Interviewer: What is the target, and where does the binder sit?

Designer: It is a DUF1579 domain-containing protein from Actinomycetes. A 70-residue helical minibinder lies against strands rich in hydrophobic side chains, bordered by loops carrying several aspartates. All structures and binding outcomes here are computed predictions, not measurements.

Interviewer: The target sequence is: MAHNPIALIENKRLDALVGRWRSHGQMMSTDPSDPAIEIAGSDTYEWLTGGFFLLHRVDVRVGDDQVEVVEMIGPYDPATGTYPMRSFDNHGAFVTMQASVADDGVWTFTGDTERATLVIADDRATMSATWERTDDTTTWHPWMTMSFTRLS

The starting binder is: MPGAVSYVFNLYPAEFLRRRLERRGDPDSAAARSLRRQLDSLYSYMYRKYRGTFAGYTLEEMREMLARRR

Predicted structure:
Amino acid sequence: MAHNPIALIENKRLDALVGRWRSHGQMMSTDPSDPAIEIAGSDTYEWLTGGFFLLHRVDVRVGDDQVEVVEMIGPYDPATGTYPMRSFDNHGAFVTMQASVADDGVWTFTGDTERATLVIADDRATMSATWERTDDTTTWHPWMTMSFTRLS
Amino acid sequence: MPGAVSYVFNLYPAEFLRRRLERRGDPDSAAARSLRRQLDSLYSYMYRKYRGTFAGYTLEEMREMLARRR
């Protein structure tokens, strides 16, 4: 397999995510009379041997529901300028999304009807994400917020 | 959990719509019909997106199973 030096450099930008993180957040209704749903747990990111794929594991509770996800990220695809994301969870679902990162280090994750922005603090001790969803492809509303504190 | 979206994350938007529908009282009102259409649309989306989870179920069976969850 031929290695593209630019693609390898871009793939290493995933290094910013590496580590173990304590995770907490909330899922919100557009109706303020609905209580927010608490999200709490952990996220980990580690390289598979070879440096092509970042393995992401999610272990959180969403309200009373346990969610475990294994997600493979990358490698960077220069044709699209994105990192593919493929995930499988403990409820039998699998999902594809695309990640991209701006020059300033801000990540964007995009699916069919969901999108997120992830900001990693300059000291890489914390990061935070906001998620939006759309029911009509035009109007996007806040759906979920997450905060992460590095454990290692 | 920034890159992964389990179908569990879509259960709560559906639950919010169900609660609003239940609060209406009159199932034949225009407001109730609108909410029901939104809920049906969300369940259809979930069925298509998460078919591995619902293998062996029809769409109607999936809707009934999820509606009784709460």

Each trial is compared with the parent sequence, meaning the best design so far. Would threonine 53 to valine be a gain or a loss for binding?

Designer: Neither one, by prediction, so the parent stays. The binder's loop residue Thr53 hydrogen-bonds to the backbone of target His91, Gly92 and Ala93. Valine, similar in size but without the hydroxyl, rests against the last two, apparently an even trade.

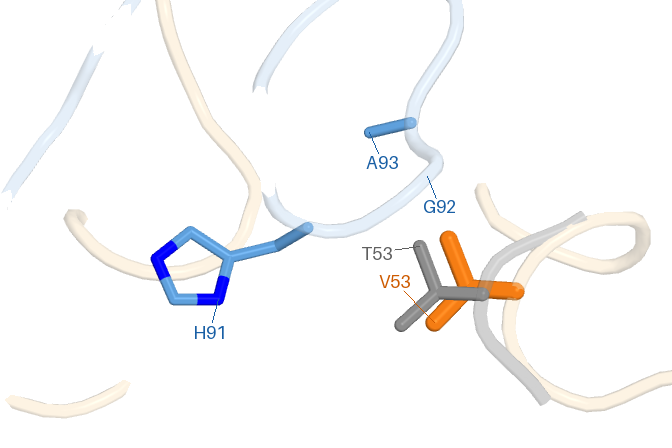
Threonine 53 to valine, with the old side chain gray, the new one orange, and target His91, Gly92 and Ala93 blue. The close-ups each come from a single predicted structure, whose polar contacts are dashed; some don't hold up in repeat predictions, and the text doesn't count them.

Interviewer: Predict the consequence of proline 2 to serine with proline 13 to arginine.

Designer: Probably stronger engagement in the model, and both are kept. The pose shifts, and position 2 leaves target Tyr45 and Phe109 to touch Val69 and hydrogen-bond to Ser87. In the binder's first helix, Arg13 forms a salt bridge with target Asp135, despite the like charge of nearby Arg133. Neither replacement can be credited alone.

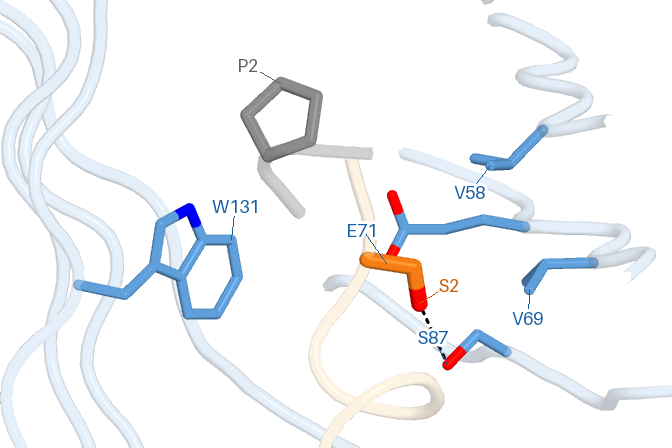
Proline 2 to serine near target Val69, Glu71 and Ser87, with the old binder laid onto the new pose.

Interviewer: Does arginine 69 to phenylalanine cost anything?

Designer: Yes, predicted binding weakens. Arg69, in the binder's third helix, pairs with target Asp65, whereas the uncharged ring only grazes target His91. Binder Arg70 also loses its bridge to Asp65.

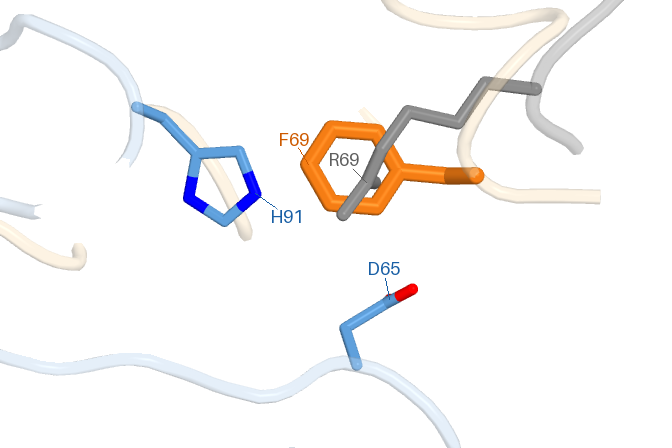
Arginine 69 to phenylalanine near target Asp65 and His91, with the old binder laid onto the new pose.

Interviewer: True or false: threonine 53 to valine would boost affinity in the current parent sequence.

Designer: True, predicted affinity goes up, and valine is kept. It again swaps hydrogen bonds for packing against target Gly92 and Ala93, while binder Met1 gains target Phe148. The local trade hardly explains the different outcome, which suggests that the rest of the binder matters.

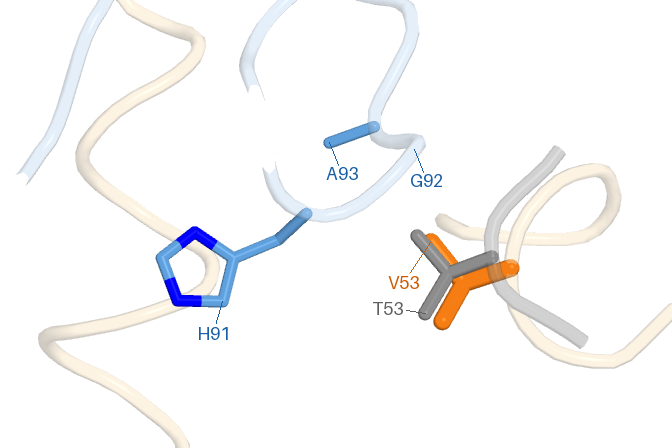
Threonine 53 to valine beside target His91, Gly92 and Ala93.

Interviewer: Rate arginine 20 to serine as a modification.

Designer: Most likely harmful to modelled binding. Arg20, in the binder's first helix, bridges to Asp31 and Asp34 on a target loop. Short, neutral serine offers only a hydrogen bond to Asp31, and the pose shifts.

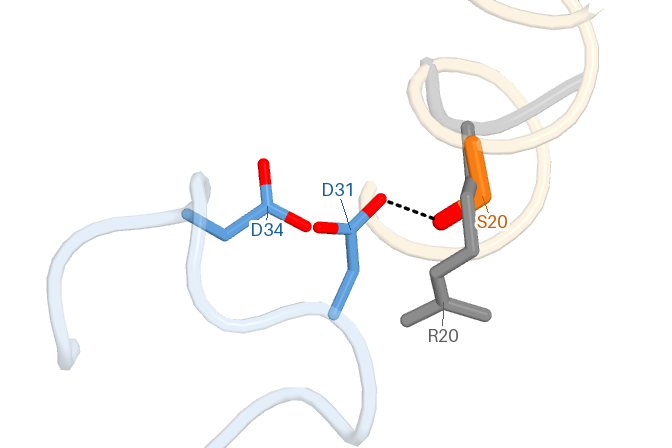
Arginine 20 to serine near target Asp31 and Asp34, with the old binder laid onto the new pose.

Interviewer: Relative to the parent sequence, does phenylalanine 16 to tyrosine bind tighter or looser?

Designer: Far looser, as predicted. Phe16, in the binder's first helix, lies against target Asp34, Pro35 and Ile37. Tyrosine meets target Thr30 and Asp31 instead, perhaps because its hydroxyl fits poorly in the original spot.

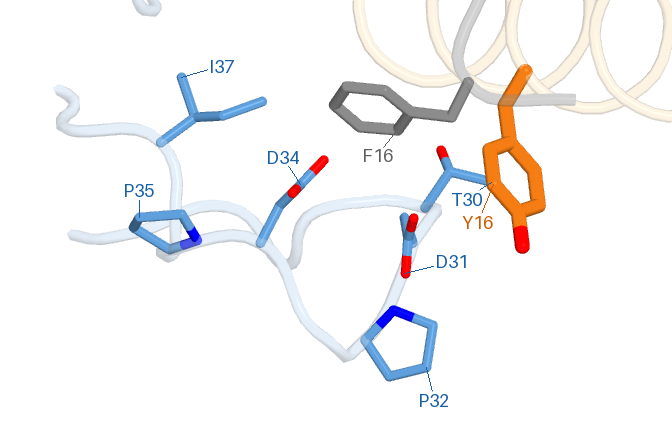
Phenylalanine 16 to tyrosine among target Thr30, Asp31, Asp34, Pro35 and Ile37.

Interviewer: Would arginine 20 to leucine be a gain or a loss?

Designer: A large predicted loss. Leucine cannot pair with target Asp31 or Asp34 and finds no lasting partner, and the pose shifts. Hydrophobic bulk seems no substitute for charge beside this acidic loop.

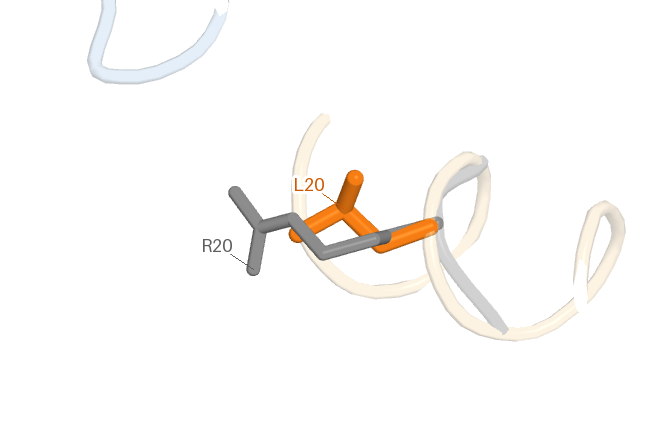
Arginine 20 to leucine, with the old binder laid onto the new pose.

Interviewer: Predict the consequence of methionine 1 to serine with phenylalanine 16 to asparagine.

Designer: Much weaker engagement is expected. Binder Met1 nestles among hydrophobic target residues, including Val58, Trp131, Met144 and Phe148, while serine merely brushes the surface. Asparagine likewise gives up the ring's packing against target Pro35 and Ile37. Both remove nonpolar contact, and their shares cannot be separated.

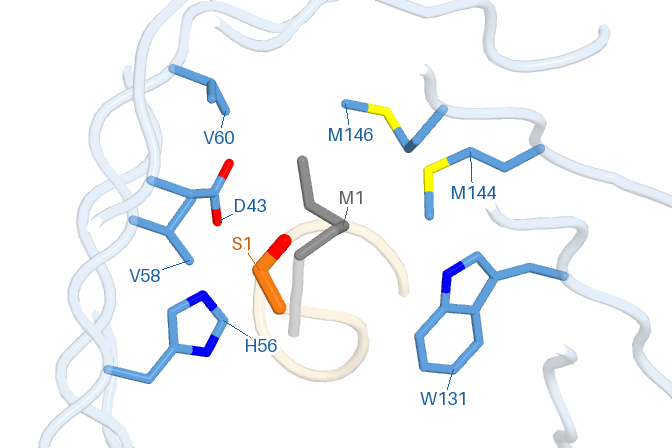
Methionine 1 to serine among target Asp43, Val58, Trp131 and Met144.

Interviewer: Does arginine 20 to glutamate cost anything?

Designer: Yes, a great deal of predicted binding. The bridges to target Asp31 and Asp34 vanish, and glutamate, presumably repelled, holds no contact. Together with serine and leucine, this points to a need for positive charge here.

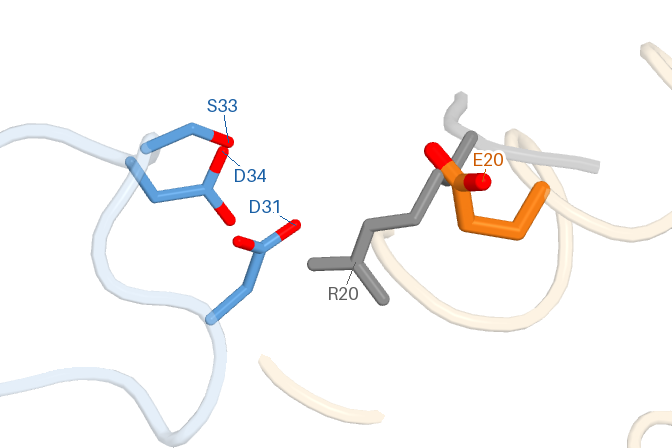
Arginine 20 to glutamate near target Asp31, Ser33 and Asp34.

Interviewer: True or false: phenylalanine 9 to valine with lysine 49 to glutamate would boost affinity.

Designer: False; computed affinity goes down. In the binder's first helix, valine keeps target Met27 and Trp143 but loses Met28. In its second helix, position 49 exchanges a salt bridge to target Glu114 for a like charge near Asp112. Either change could be responsible.

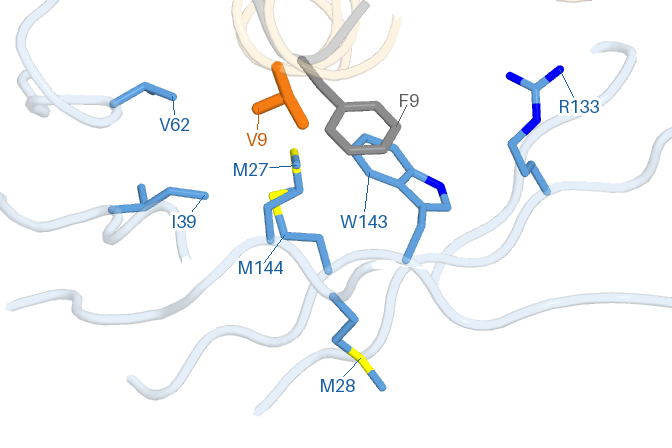
Phenylalanine 9 to valine among target Met27, Met28, Trp143 and Met144.

Interviewer: Rate tyrosine 12 to histidine with phenylalanine 16 to valine.

Designer: Harmful, the prediction says. Binder Tyr12 hydrogen-bonds to target Asp65 and the backbone of Val62 and Asp64, while the shorter histidine bonds to target Ser29 instead. Valine touches target Asp31 and leaves the phenylalanine's old site. The new contacts apparently fail to compensate.

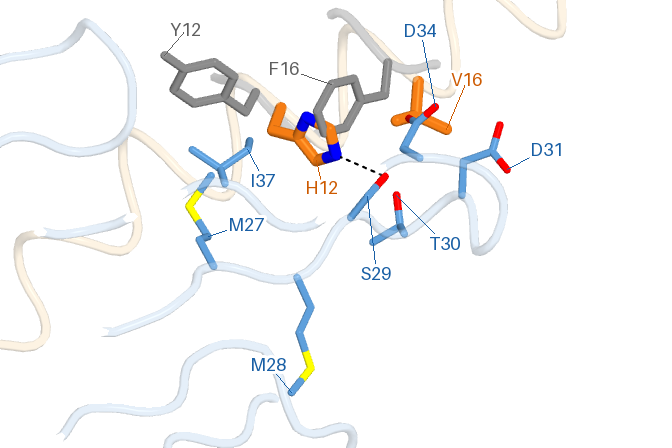
Tyrosine 12 to histidine and phenylalanine 16 to valine near target Met27, Ser29, Asp31 and Ile37.

Interviewer: Is the phenylalanine 9 to leucine variant tighter or looser than the parent sequence?

Designer: Tighter in the model, and it becomes the parent. Leucine keeps target Met27 and Trp143 and trades Met28 for Met144. It may fit this hydrophobic patch better than a rigid ring while reaching further than valine. Binder Ser2 and Ala4 also gain hydrogen bonds, to target Glu71 and Ser87 respectively.

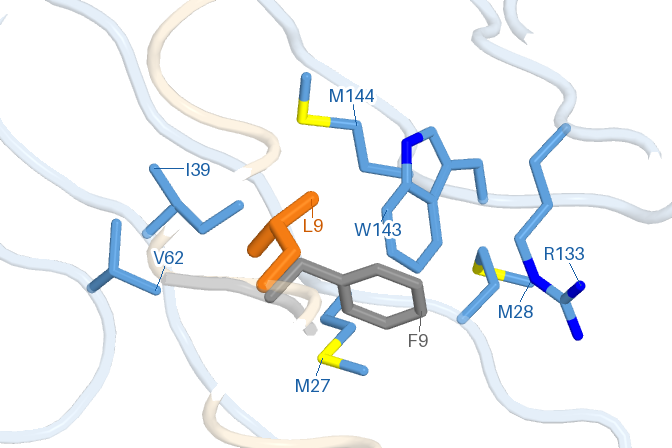
Phenylalanine 9 to leucine among target Met27, Met28, Trp143 and Met144.

Interviewer: Would methionine 1 to proline with leucine 9 to methionine be a gain or a loss?

Designer: Neither one, as computed, so the parent stays. Proline loses a backbone hydrogen bond to target Asp43 but lies against Val58, Met144, Met146 and Phe148. Binder Met9 keeps leucine's partners. Both positions remain nonpolar, which may be why the pair is tolerated.

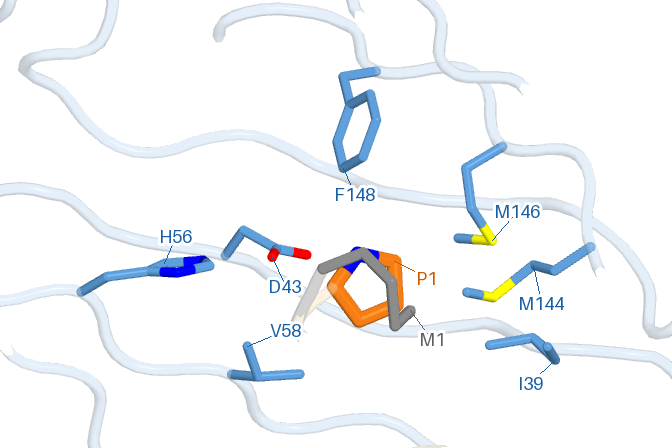
Methionine 1 to proline among target Asp43, Val58, Met144, Met146 and Phe148.

Interviewer: Predict the consequence of arginine 70 to glutamine.

Designer: Probably no change in modelled engagement, and arginine stays. The binder's terminal residue loses its salt bridge to target Asp65 and gains nothing, so that bridge appears dispensable.

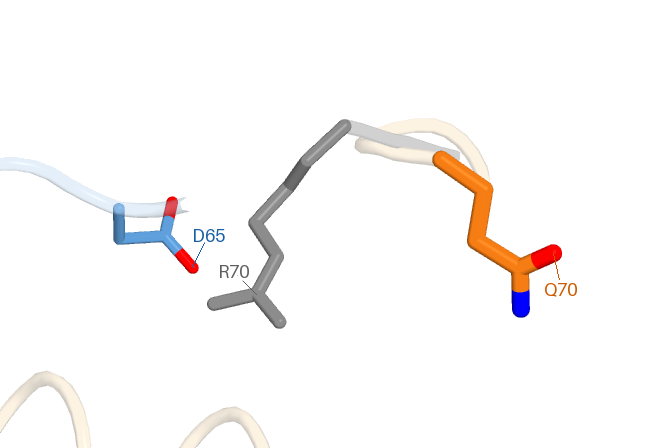
Arginine 70 to glutamine near target Asp65.

Interviewer: Does lysine 49 to serine cost anything?

Designer: Yes, predicted binding falls sharply. Lysine reaches target Glu114, whereas serine only skims Phe94 and Thr113. Binder Arg13 also loses its bridge to target Asp135. A long, positive side chain seems preferred, though charge alone cannot explain why the earlier pair containing glutamate suffered less.

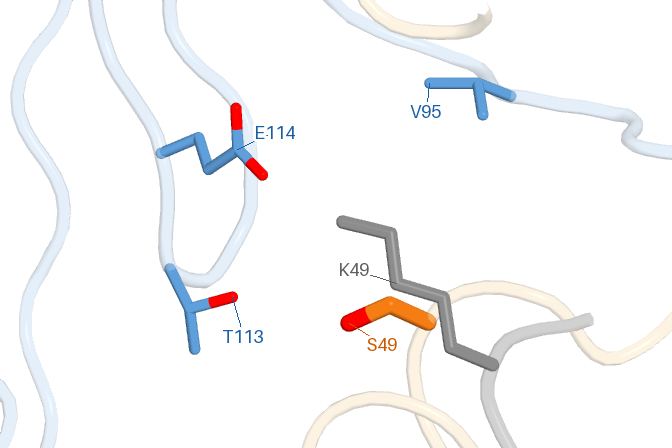
Lysine 49 to serine near target Val95, Thr113 and Glu114.

Interviewer: True or false: glycine 3 to tyrosine with arginine 70 to asparagine would boost affinity.

Designer: False; predicted affinity drops. Where glycine made only glancing contact, tyrosine presses against target Val95, Met97, Glu114 and Trp131 and hydrogen-bonds to Thr113. But binder Ala4 loses target Ser87, and position 70 loses target Asp65. Since glutamine was tolerated at 70, crowding by tyrosine is plausible, though unproven.

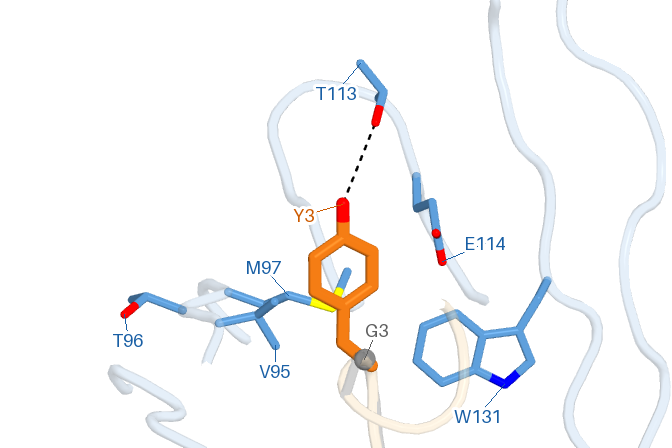
Glycine 3 to tyrosine among target Val95, Met97, Thr113, Glu114 and Trp131.

Interviewer: Rate arginine 24 to valine with tyrosine 45 to phenylalanine.

Designer: Beneficial by prediction, and both are kept. Binder loop position 24 has no stable target contact before or after. In the second helix, Phe45 still leans on target Thr113 without tyrosine's hydrogen bond. Elsewhere, binder Met1 regains target Phe148 and binder Ser6 bonds to target Trp143, while other contacts disappear. These changes do not clearly explain the gain.

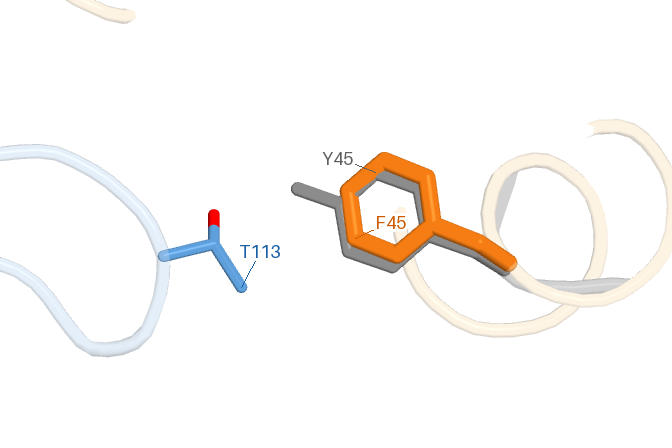
Tyrosine 45 to phenylalanine beside target Thr113.

Interviewer: Is the alanine 31 to arginine variant tighter or looser than the parent sequence?

Designer: Neither; predicted affinity roughly matches, and alanine stays. This position in the binder's second helix has no persistent target partner with either side chain.

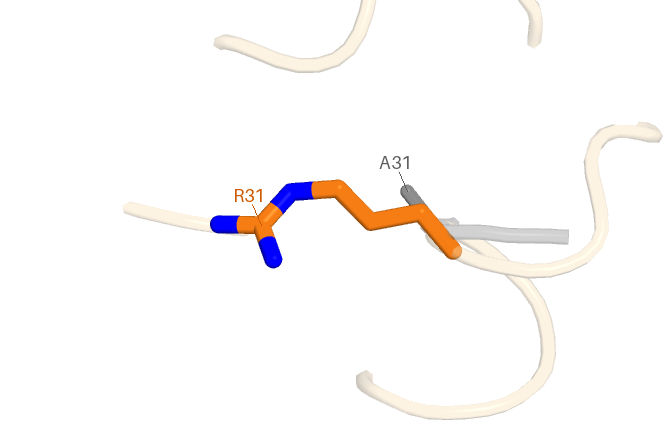
Alanine 31 to arginine in the binder.

Interviewer: Which design comes out best overall?

Designer: The one carrying Ser2, Leu9, Arg13, Val24, Phe45 and Val53. It is predicted to bind far better than the start, with a confidently modelled interface. Its sequence is: MSGAVSYVLNLYRAEFLRRRLERVGDPDSAAARSLRRQLDSLYSFMYRKYRGVFAGYTLEEMREMLARRR

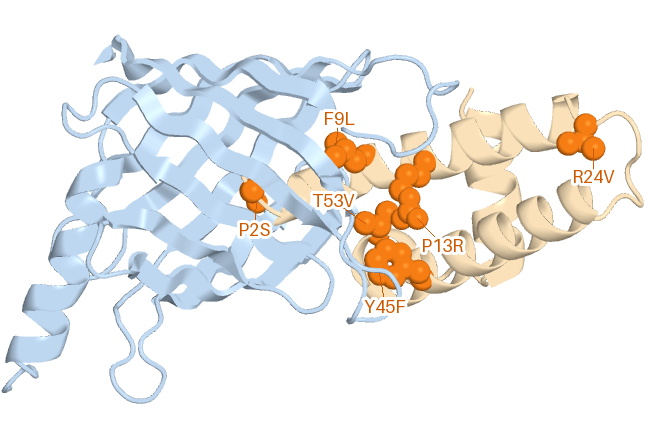
The final complex, with the target pale blue, the binder pale orange, and side chains that differ from the start as orange spheres.

Interviewer: What does this target want from a binder?

Designer: The predictions favor nonpolar packing from the binder's N-terminus and first helix: Met1 against the target's hydrophobic strands, Leu9 against its Met27, Trp143 and Met144, and Phe16 against its Pro35 and Ile37. Binder Tyr12 adds hydrogen bonds around target Asp65, and Val53 helps in a suitable background. Ser2 with Arg13, and Val24 with Phe45, are supported only as pairs.

They also favor long, positive side chains facing the target's acidic patches: binder Arg20 at Asp31 and Asp34, binder Lys49 at Glu114 or, in the final design, Asp112, and binder Arg69 at Asp65. They disfavor removing or reversing those charges, adding even a hydroxyl to binder Phe16, and possibly adding bulk at position 3. Binder positions 31 and 70 appear more forgiving.